# Interface mutations in a minibinder against cytokinin riboside 5'-monophosphate phosphoribohydrolase

The target was a bacterial cytokinin riboside 5'-monophosphate phosphoribohydrolase.

Target sequence: MQRTYRRLIGVMGGSQCSEAQYQMARRVGQLIAERGAVLLCGGMTGVMSAAAQGAKEAGGLTIGIMPGANAHESPPNPYIDIALFTGLREGRNYVNACACDGLIAIGGGYGTLSEIALALRLGKPLVLLDSWQLQIEGQTPDIPTAQTAEEAIEKLWAMLP

Starting minibinder sequence: MKYSVDEVIEFLREEFPDIDDDEDEEAIEVVAKILAKVLNNEELSEEELSSLFKVLKSKEDDMTEFTLKPILNSAIENLEKK

Predicted starting complex, target first:
Amino acid sequence: MQRTYRRLIGVMGGSQCSEAQYQMARRVGQLIAERGAVLLCGGMTGVMSAAAQGAKEAGGLTIGIMPGANAHESPPNPYIDIALFTGLREGRNYVNACACDGLIAIGGGYGTLSEIALALRLGKPLVLLDSWQLQIEGQTPDIPTAQTAEEAIEKLWAMLP
Amino acid sequence: MKYSVDEVIEFLREEFPDIDDDEDEEAIEVVAKILAKVLNNEELSEEELSSLFKVLKSKEDDMTEFTLKPILNSAIENLEKK
């Protein structure tokens, strides 16, 4: 049952973010759409909304992997074209990571850290953009980082299957 | 072309041969019903999606991705046909 799929690229980040992070996420979303890929996110506010906005501004499609079981429980931000209501609350982060061909994490707190961990656990291509700096047993893991949206996208695309 | 649920069950077992206990049997049936509808361009209800997420357990990461991709691709295709 193999069908041709468009690439699904996830953007992970906090429901609250700085203006600088907002604009960075918005630019990432724009670049994803310009590459012909579909943006996935958790569908809520902050980085998620910014990335979805950027993708829509570039004419792309957006998918929200929503925490609630319906739009009443978790209304998608205005930039989501397709909402998948999981009812899994924070467990939806696993669904998001499983669905994506690659992910970019932008800023964020512990929710973003858990999504980073899921992406790594699942072996998904991942780039950290203005996000966590991790240490594992005193060593920095080999996770790509980026300083700009353009760099993040270039690094991510080089790792996509 | 139309896919039966039984055909999808057989395909799932071929793709995921480690699925062999009673809990996996129920999950395979729910997943197969969902995938058959998606492959036949039929709509999924909120109730069907809820059933899917109840049975999608993390013990088969590859099966979860395998199931999600057609669902999401079908949603993309349907939106673009508007």

All structures and effects on binding described here were computed, and none was tested by experiment.

## T64W and I76K

The starting design served as the first template. Two mutations were made in its helix 4, where T64 lay against target Y94 and C98, and I76 against target V38 and I63. The variant ranked far lower and was discarded. It could not be placed reliably on the target. Crowding by tryptophan or a charge in a nonpolar patch could each have been responsible.

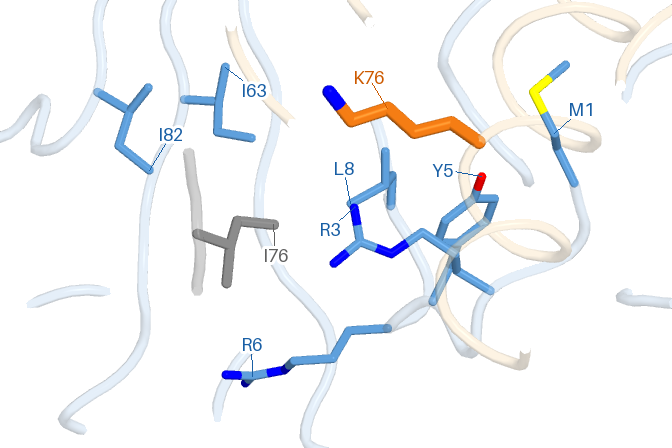
I76K overlaid on the template's pose near target L8, I63 and I82, with the old side chain in gray, the new one in orange and target residues in blue. Each close-up shows one of several predicted models, with close polar atoms joined by dashes; the text counts only contacts that most of the models share.

## T64L

Binder T64, beside target Y94 and C98, was next changed alone to leucine. This was predicted to weaken binding, and threonine was retained. L64 touched the same two residues, but binder K69 lost its hydrogen bond to the backbone of target A99, suggesting that the longer side chain nudged helix 4.

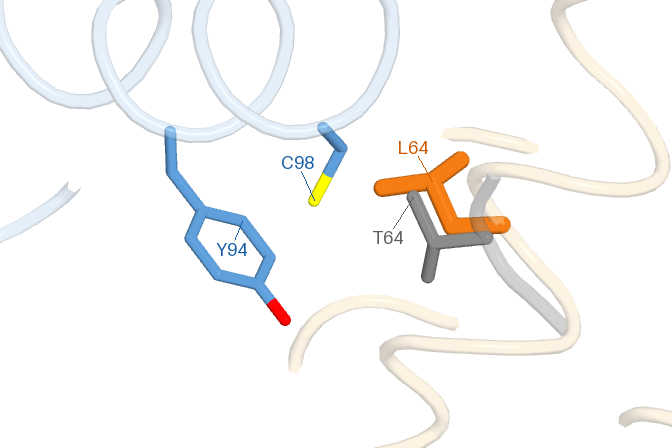
T64L with target Y94 and C98.

## S58T and L68Y

Binder S58, in helix 3, only grazed target Y94, whereas L68, in helix 4, rested on target V95 and A99. Mutating them to threonine and tyrosine was strongly disfavored by the calculation, and neither change was kept. No dependable binding mode emerged. Tyrosine may have been too large to fit against the target helix, although its effect was not isolated.

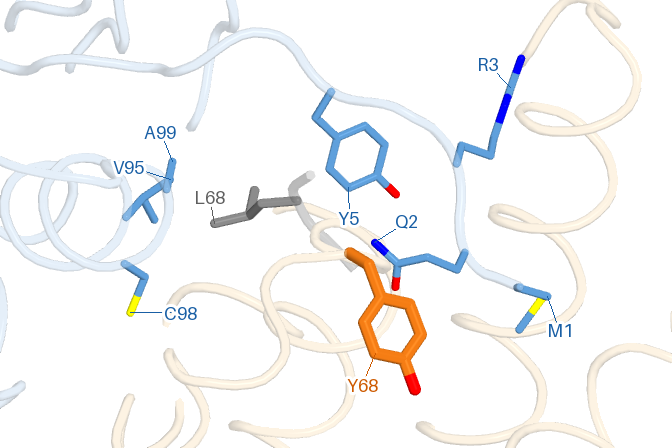
L68Y superimposed on the template's pose, with target Y5, V95, C98 and A99.

## A75E and E77P

This variant altered two helix 4 residues: A75, which contacted target I82, and E77, which formed a salt bridge with target R3. It ranked far below the template and was dropped. Its position on the target was uncertain. Proline cannot form that salt bridge and tends to break helices, while glutamate suits a nonpolar neighbor poorly, so either mutation could have contributed.

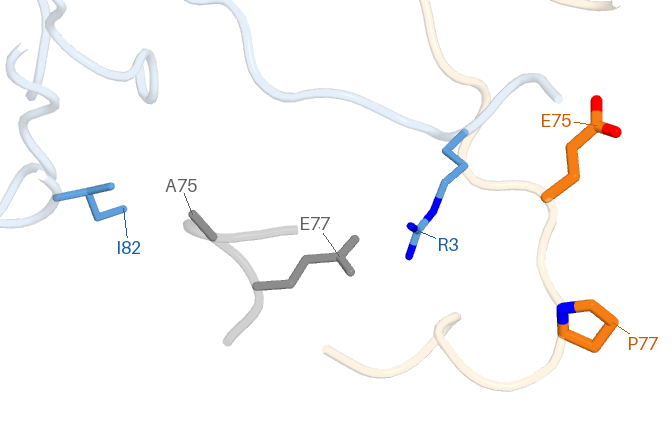
A75E and E77P overlaid on the template's pose, with target R3 and I82.

## T64F and K69L

Phenylalanine replaced binder T64, next to target Y94 and C98, and leucine replaced binder K69. The lysine had touched target Y5 and A99, hydrogen-bonded to the A99 backbone and paired with target D101. The mutations were predicted to weaken binding greatly and were rejected. Modeling gave no reliable complex, plausibly because of added bulk at position 64, lost polar interactions at position 69, or both.

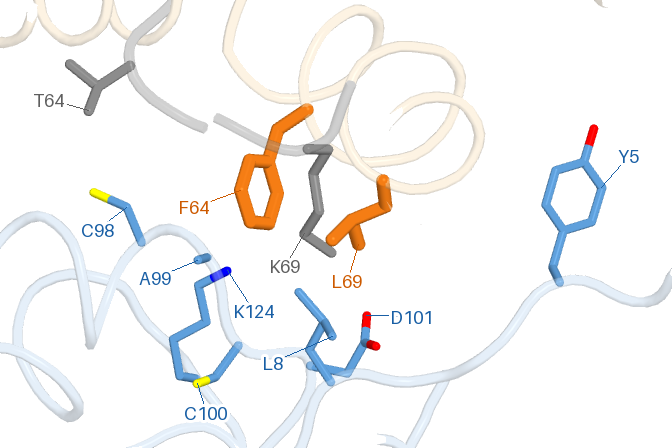
T64F and K69L with target Y5, C98, A99 and D101.

## F53L and L79K

Binder F53, in helix 3, nestled among target L84, T86, L88 and V95, and L79, in helix 4, met target D81 and I82. With leucine and lysine in their respective places, the design ranked far lower, leaving the template unchanged. The variant had no well-defined placement. Leucine may have underfilled the aromatic ring's site, but a contribution from K79 could not be excluded.

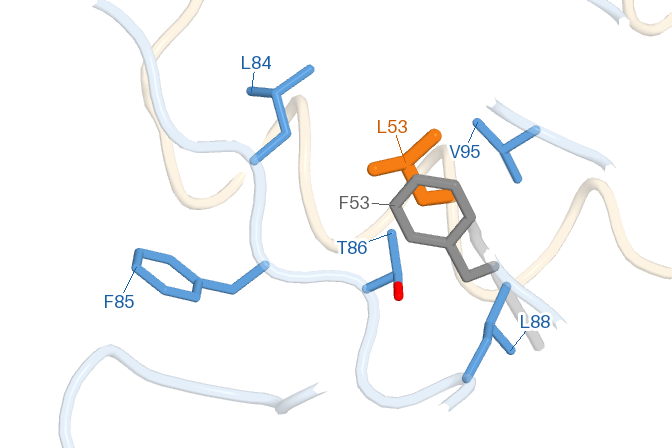
F53L with target L84, F85, T86, L88 and V95.

## E65D

Binder E65, in helix 4, formed a salt bridge with target K124 while lying near the like-charged target D101. Shortening it to aspartate was disfavored, so glutamate stayed. D65 preserved the salt bridge and avoided D101, but binder K69 now approached target K124. One charge repulsion may have been exchanged for a more costly one.

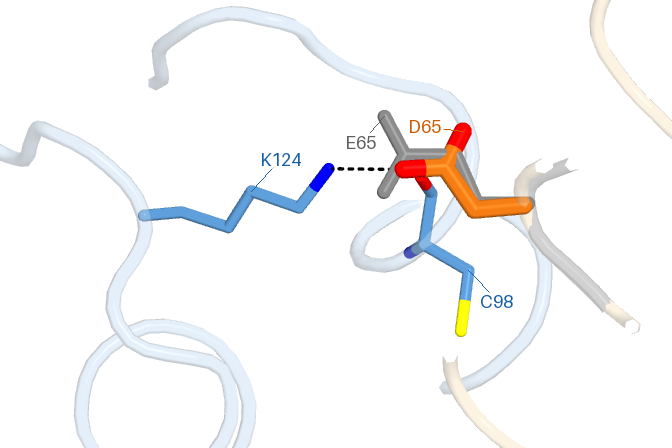
E65D with target C98 and K124.

## L79W

Tryptophan was substituted for binder L79, which lay against target D81 and I82. The ranking was essentially unchanged, and the mutation was not adopted. W79 kept both contacts and reached target L61, as did binder I76, and a backbone hydrogen bond formed between binder V38 and target R3. Losses elsewhere, including binder A75 against target I82 and binder K69's packing against target A99, may have offset these gains.

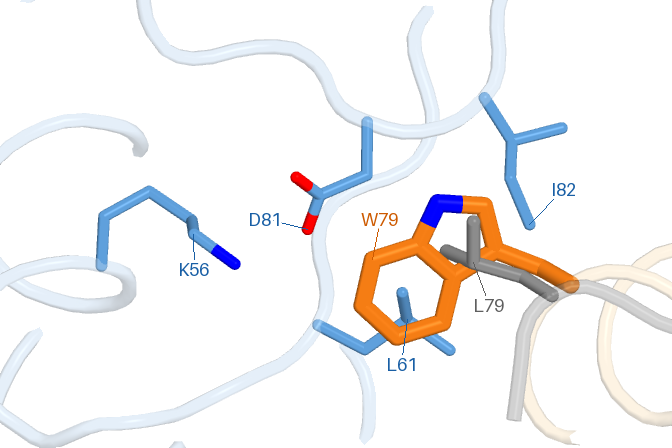
L79W with target K56, L61, D81 and I82.

## L49Y and L79Y

Two binder leucines became tyrosines: L49, in helix 3 against target L84, and L79, against target D81 and I82. The pair was predicted to strengthen binding, and this variant became the template.

Y49 remained on L84, while Y79 added contact with target L61 and a hydrogen bond to D81. Elsewhere, binder L68 reached target C98, binder I76 reached L61, and binder L39 gained a backbone hydrogen bond to target R3, although binder K69 lost its contacts with target A99. Tyrosine's ring and hydroxyl appeared well suited to the partly nonpolar, partly acidic surface around position 79, but neither mutation was examined alone.

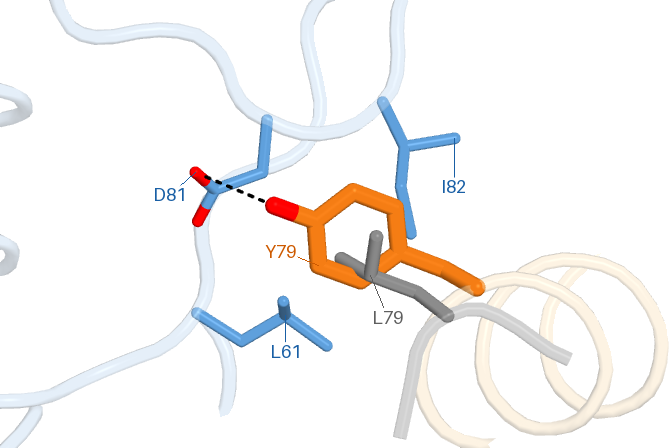
L79Y with target L61, D81 and I82.

## L56Q and E65H

In the new template, helix 3 residue L56 had only marginal contact with target Y94, and E65 touched target C98 while pairing with target K124. Introducing glutamine and histidine, respectively, lowered the ranking sharply, and both were abandoned. Q56 stayed peripheral and H65 still met C98, but the K124 salt bridge disappeared, as did one between binder D61 and target R121. Losing both ion pairs probably mattered, and Q56 might also have disturbed the binder's own packing.

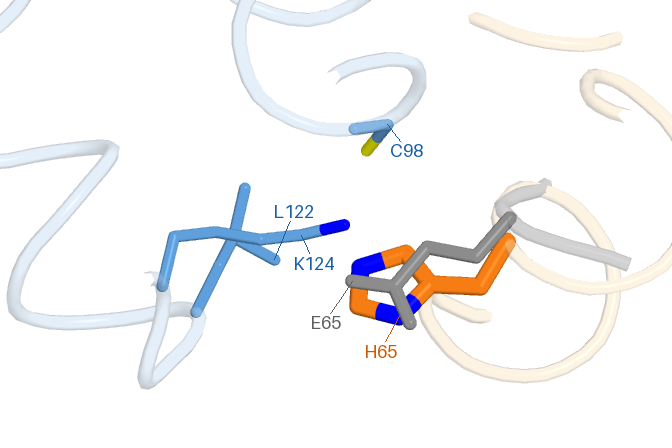
E65H with target C98, L122 and K124.

## K69N and I76R

Binder K69, which touched target Y5 and paired with target D101, became asparagine, and binder I76, seated on target V38, L61 and I63, became arginine. The calculation strongly disfavored this variant, which was set aside. Its bound arrangement could not be established. Removing an ion pair and placing a charge on a hydrophobic patch were both plausible causes.

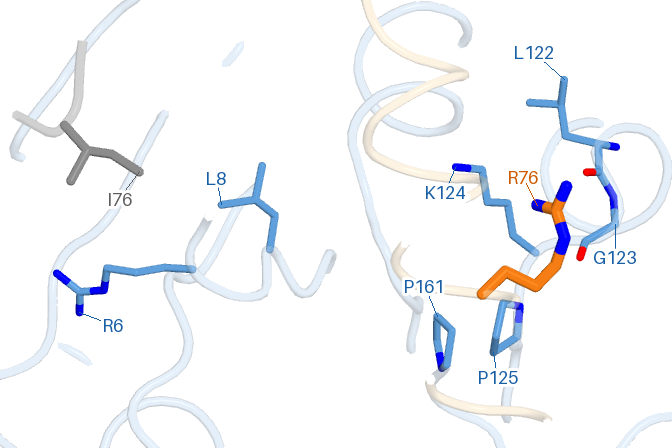
I76R superimposed on the template's pose, with target R6, L8, L122 and K124 among the residues drawn.

## E65N

Binder E65, in contact with target C98 and K124, was mutated alone to asparagine. The variant ranked lower and was not carried forward. N65 touched C98 but made no salt bridge, and the backbone hydrogen bond between binder L39 and target R3 was lost. Together with E65D, this suggested that both the charge and the reach of glutamate were useful.

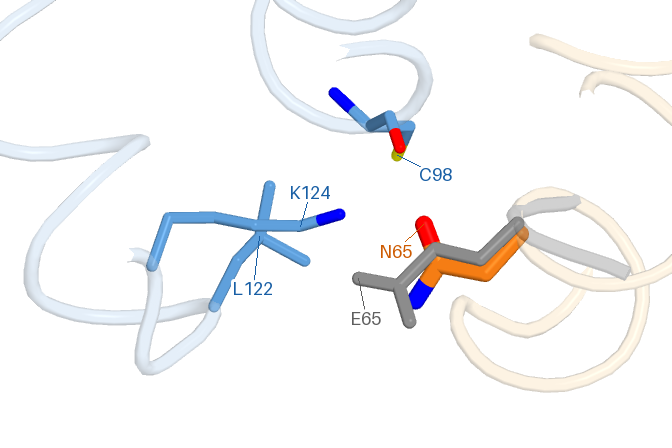
E65N with target C98, L122 and K124.

## I76F

Phenylalanine replaced binder I76 on the patch formed by target V38, L61 and I63. Predicted binding weakened markedly, so isoleucine remained. F76 retained those neighbors and added target R6 and L8, so the contacts alone did not explain the result. The rigid ring may have fitted the site less comfortably than a compact, branched side chain.

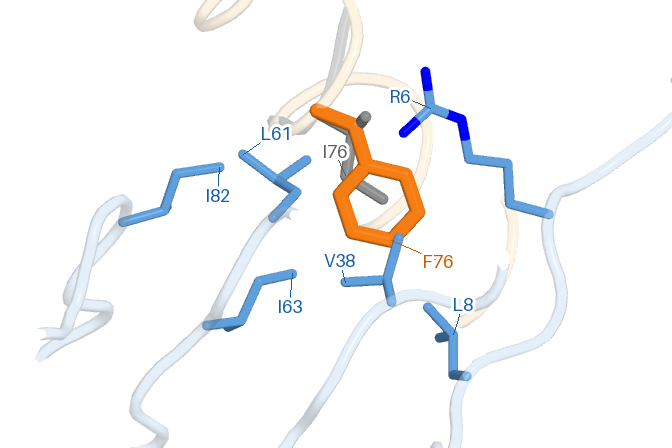
I76F with target R6, L8, V38, L61 and I63.

## K57M

Binder K57, in helix 3, leaned on target L88 and was changed to methionine. The calculation favored this mutation, and it entered the template. M57 contacted target Y94 as well as L88. A flexible, uncharged side chain probably matched these largely hydrophobic neighbors better than lysine did.

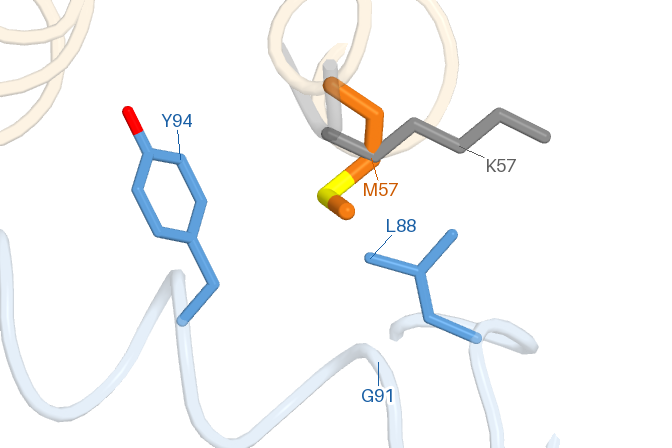
K57M with target L88, G91 and Y94.

## N73H

Histidine was introduced at binder N73, a helix 4 residue resting against target Y5. Predicted binding was about the same, and the template kept asparagine. H73 contacted target Y5, R6 and L8 and hydrogen-bonded to the R6 backbone. These added interactions brought no evident benefit, perhaps because burying the polar ring carried a comparable cost.

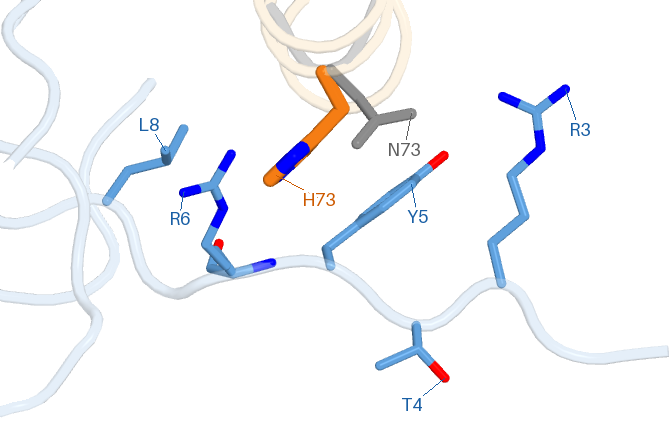
N73H with target Y5, R6 and L8.

## S50V and S74N

Binder S50, in helix 3, brushed target F85 and T86, whereas S74, in helix 4, had no persistent target contact. Their replacement by valine and asparagine, respectively, ranked higher, and both were carried forward. V50 settled against target A69, while N74 still lacked a stable partner on the target. The new nonpolar contact offered a possible explanation, though the two effects were not separated.

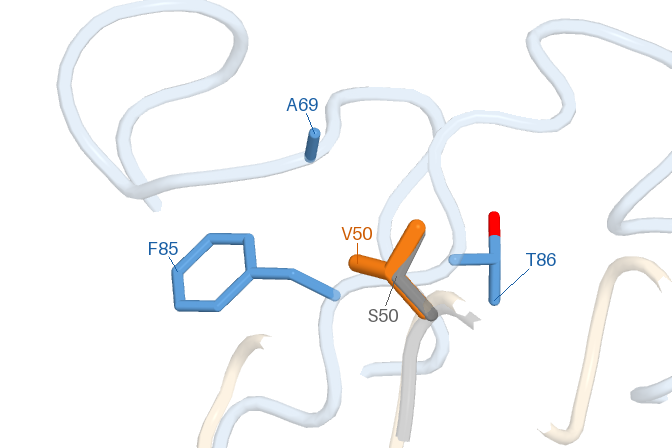
S50V with target A69, F85 and T86.

## K59V and T64V

Valine replaced both binder K59, a loop residue at the fringe of target Y94, and binder T64, which lay against target Y94 and C98. This variant was favored by the calculation and became the template. Both valines kept their predecessors' contacts, which left the gain unexplained. Valine is close to threonine in shape but lacks the hydroxyl, so it may have suited position 64 without the bulk of leucine, phenylalanine or tryptophan. Removing the charge at position 59 could also have contributed.

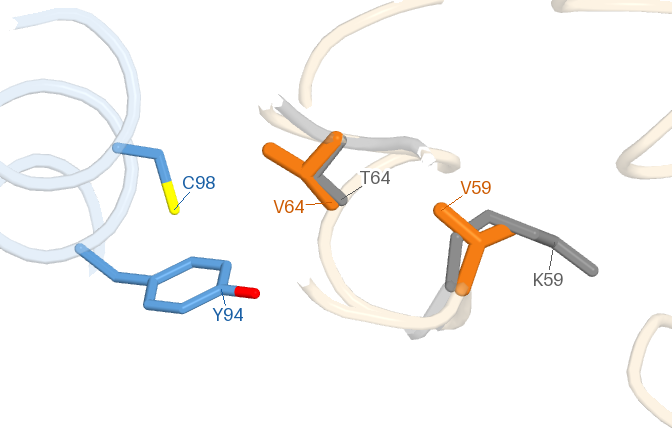
K59V and T64V with target Y94 and C98.

## N73H with V50, V59, V64 and N74 present

Binder N73 still touched target Y5 when it was mutated to histidine in the updated template. The variant again ranked about level with its template and was not retained. This time H73 contacted only Y5, suggesting that its earlier interactions with target R6 and L8 were not robust.

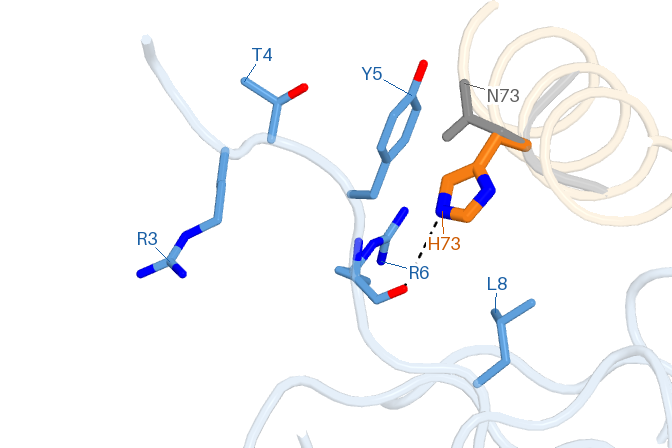
N73H with target R3, T4, Y5, R6 and L8.

## L49Y, S50V, K57M, K59V, T64V, S74N and L79Y combined

The best design carried these seven mutations. It ranked far higher than the starting design, and its interface was predicted with confidence.

Final sequence: MKYSVDEVIEFLREEFPDIDDDEDEEAIEVVAKILAKVLNNEELSEEEYVSLFKVLMSVEDDMVEFTLKPILNNAIENYEKK

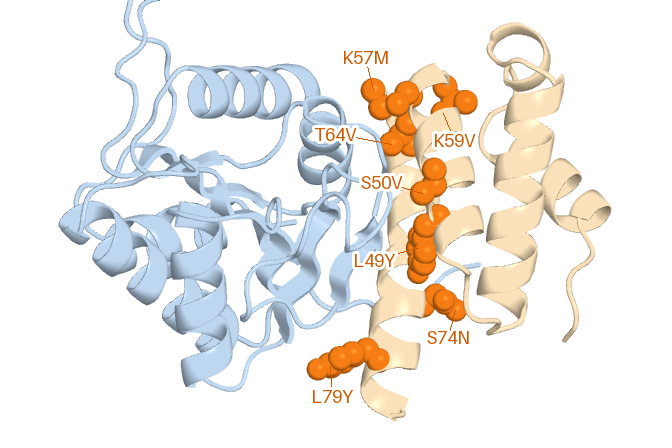
The whole final complex, with the target in pale blue, the binder in pale orange and side chains that differ from the start as orange spheres.

Overall, the predictions favored a binder presenting closely fitted nonpolar side chains from helices 3 and 4. Aromatic F53 covered target L84, F85, T86, L88 and V95. Aliphatic L68, L72 and I76 lined a surface comprising target V95, C98, A99, L8, L61 and I63. Near target Y94, methionine was preferred to lysine at position 57, and a small valine at 64 was favored together with V59. Tyrosines at 49 and 79, the latter hydrogen-bonded to target D81, were likewise favored as a pair, as were V50 and N74.

Complementary charges bordered this surface, with binder D61, E65, K69 and E80 pairing with target R121, K124, D101 and R6, respectively. Only position 65 among these was probed alone, and there glutamate was preferred to aspartate and asparagine.

The calculations argued against larger side chains at positions 64 and 76. Less directly, paired mutations cautioned against a charge at 75 or 76, proline within helix 4, tyrosine at 68, a smaller residue at 53 and the loss of K69. Matching each site's size and polarity appeared to matter more for predicted binding than simply adding contacts.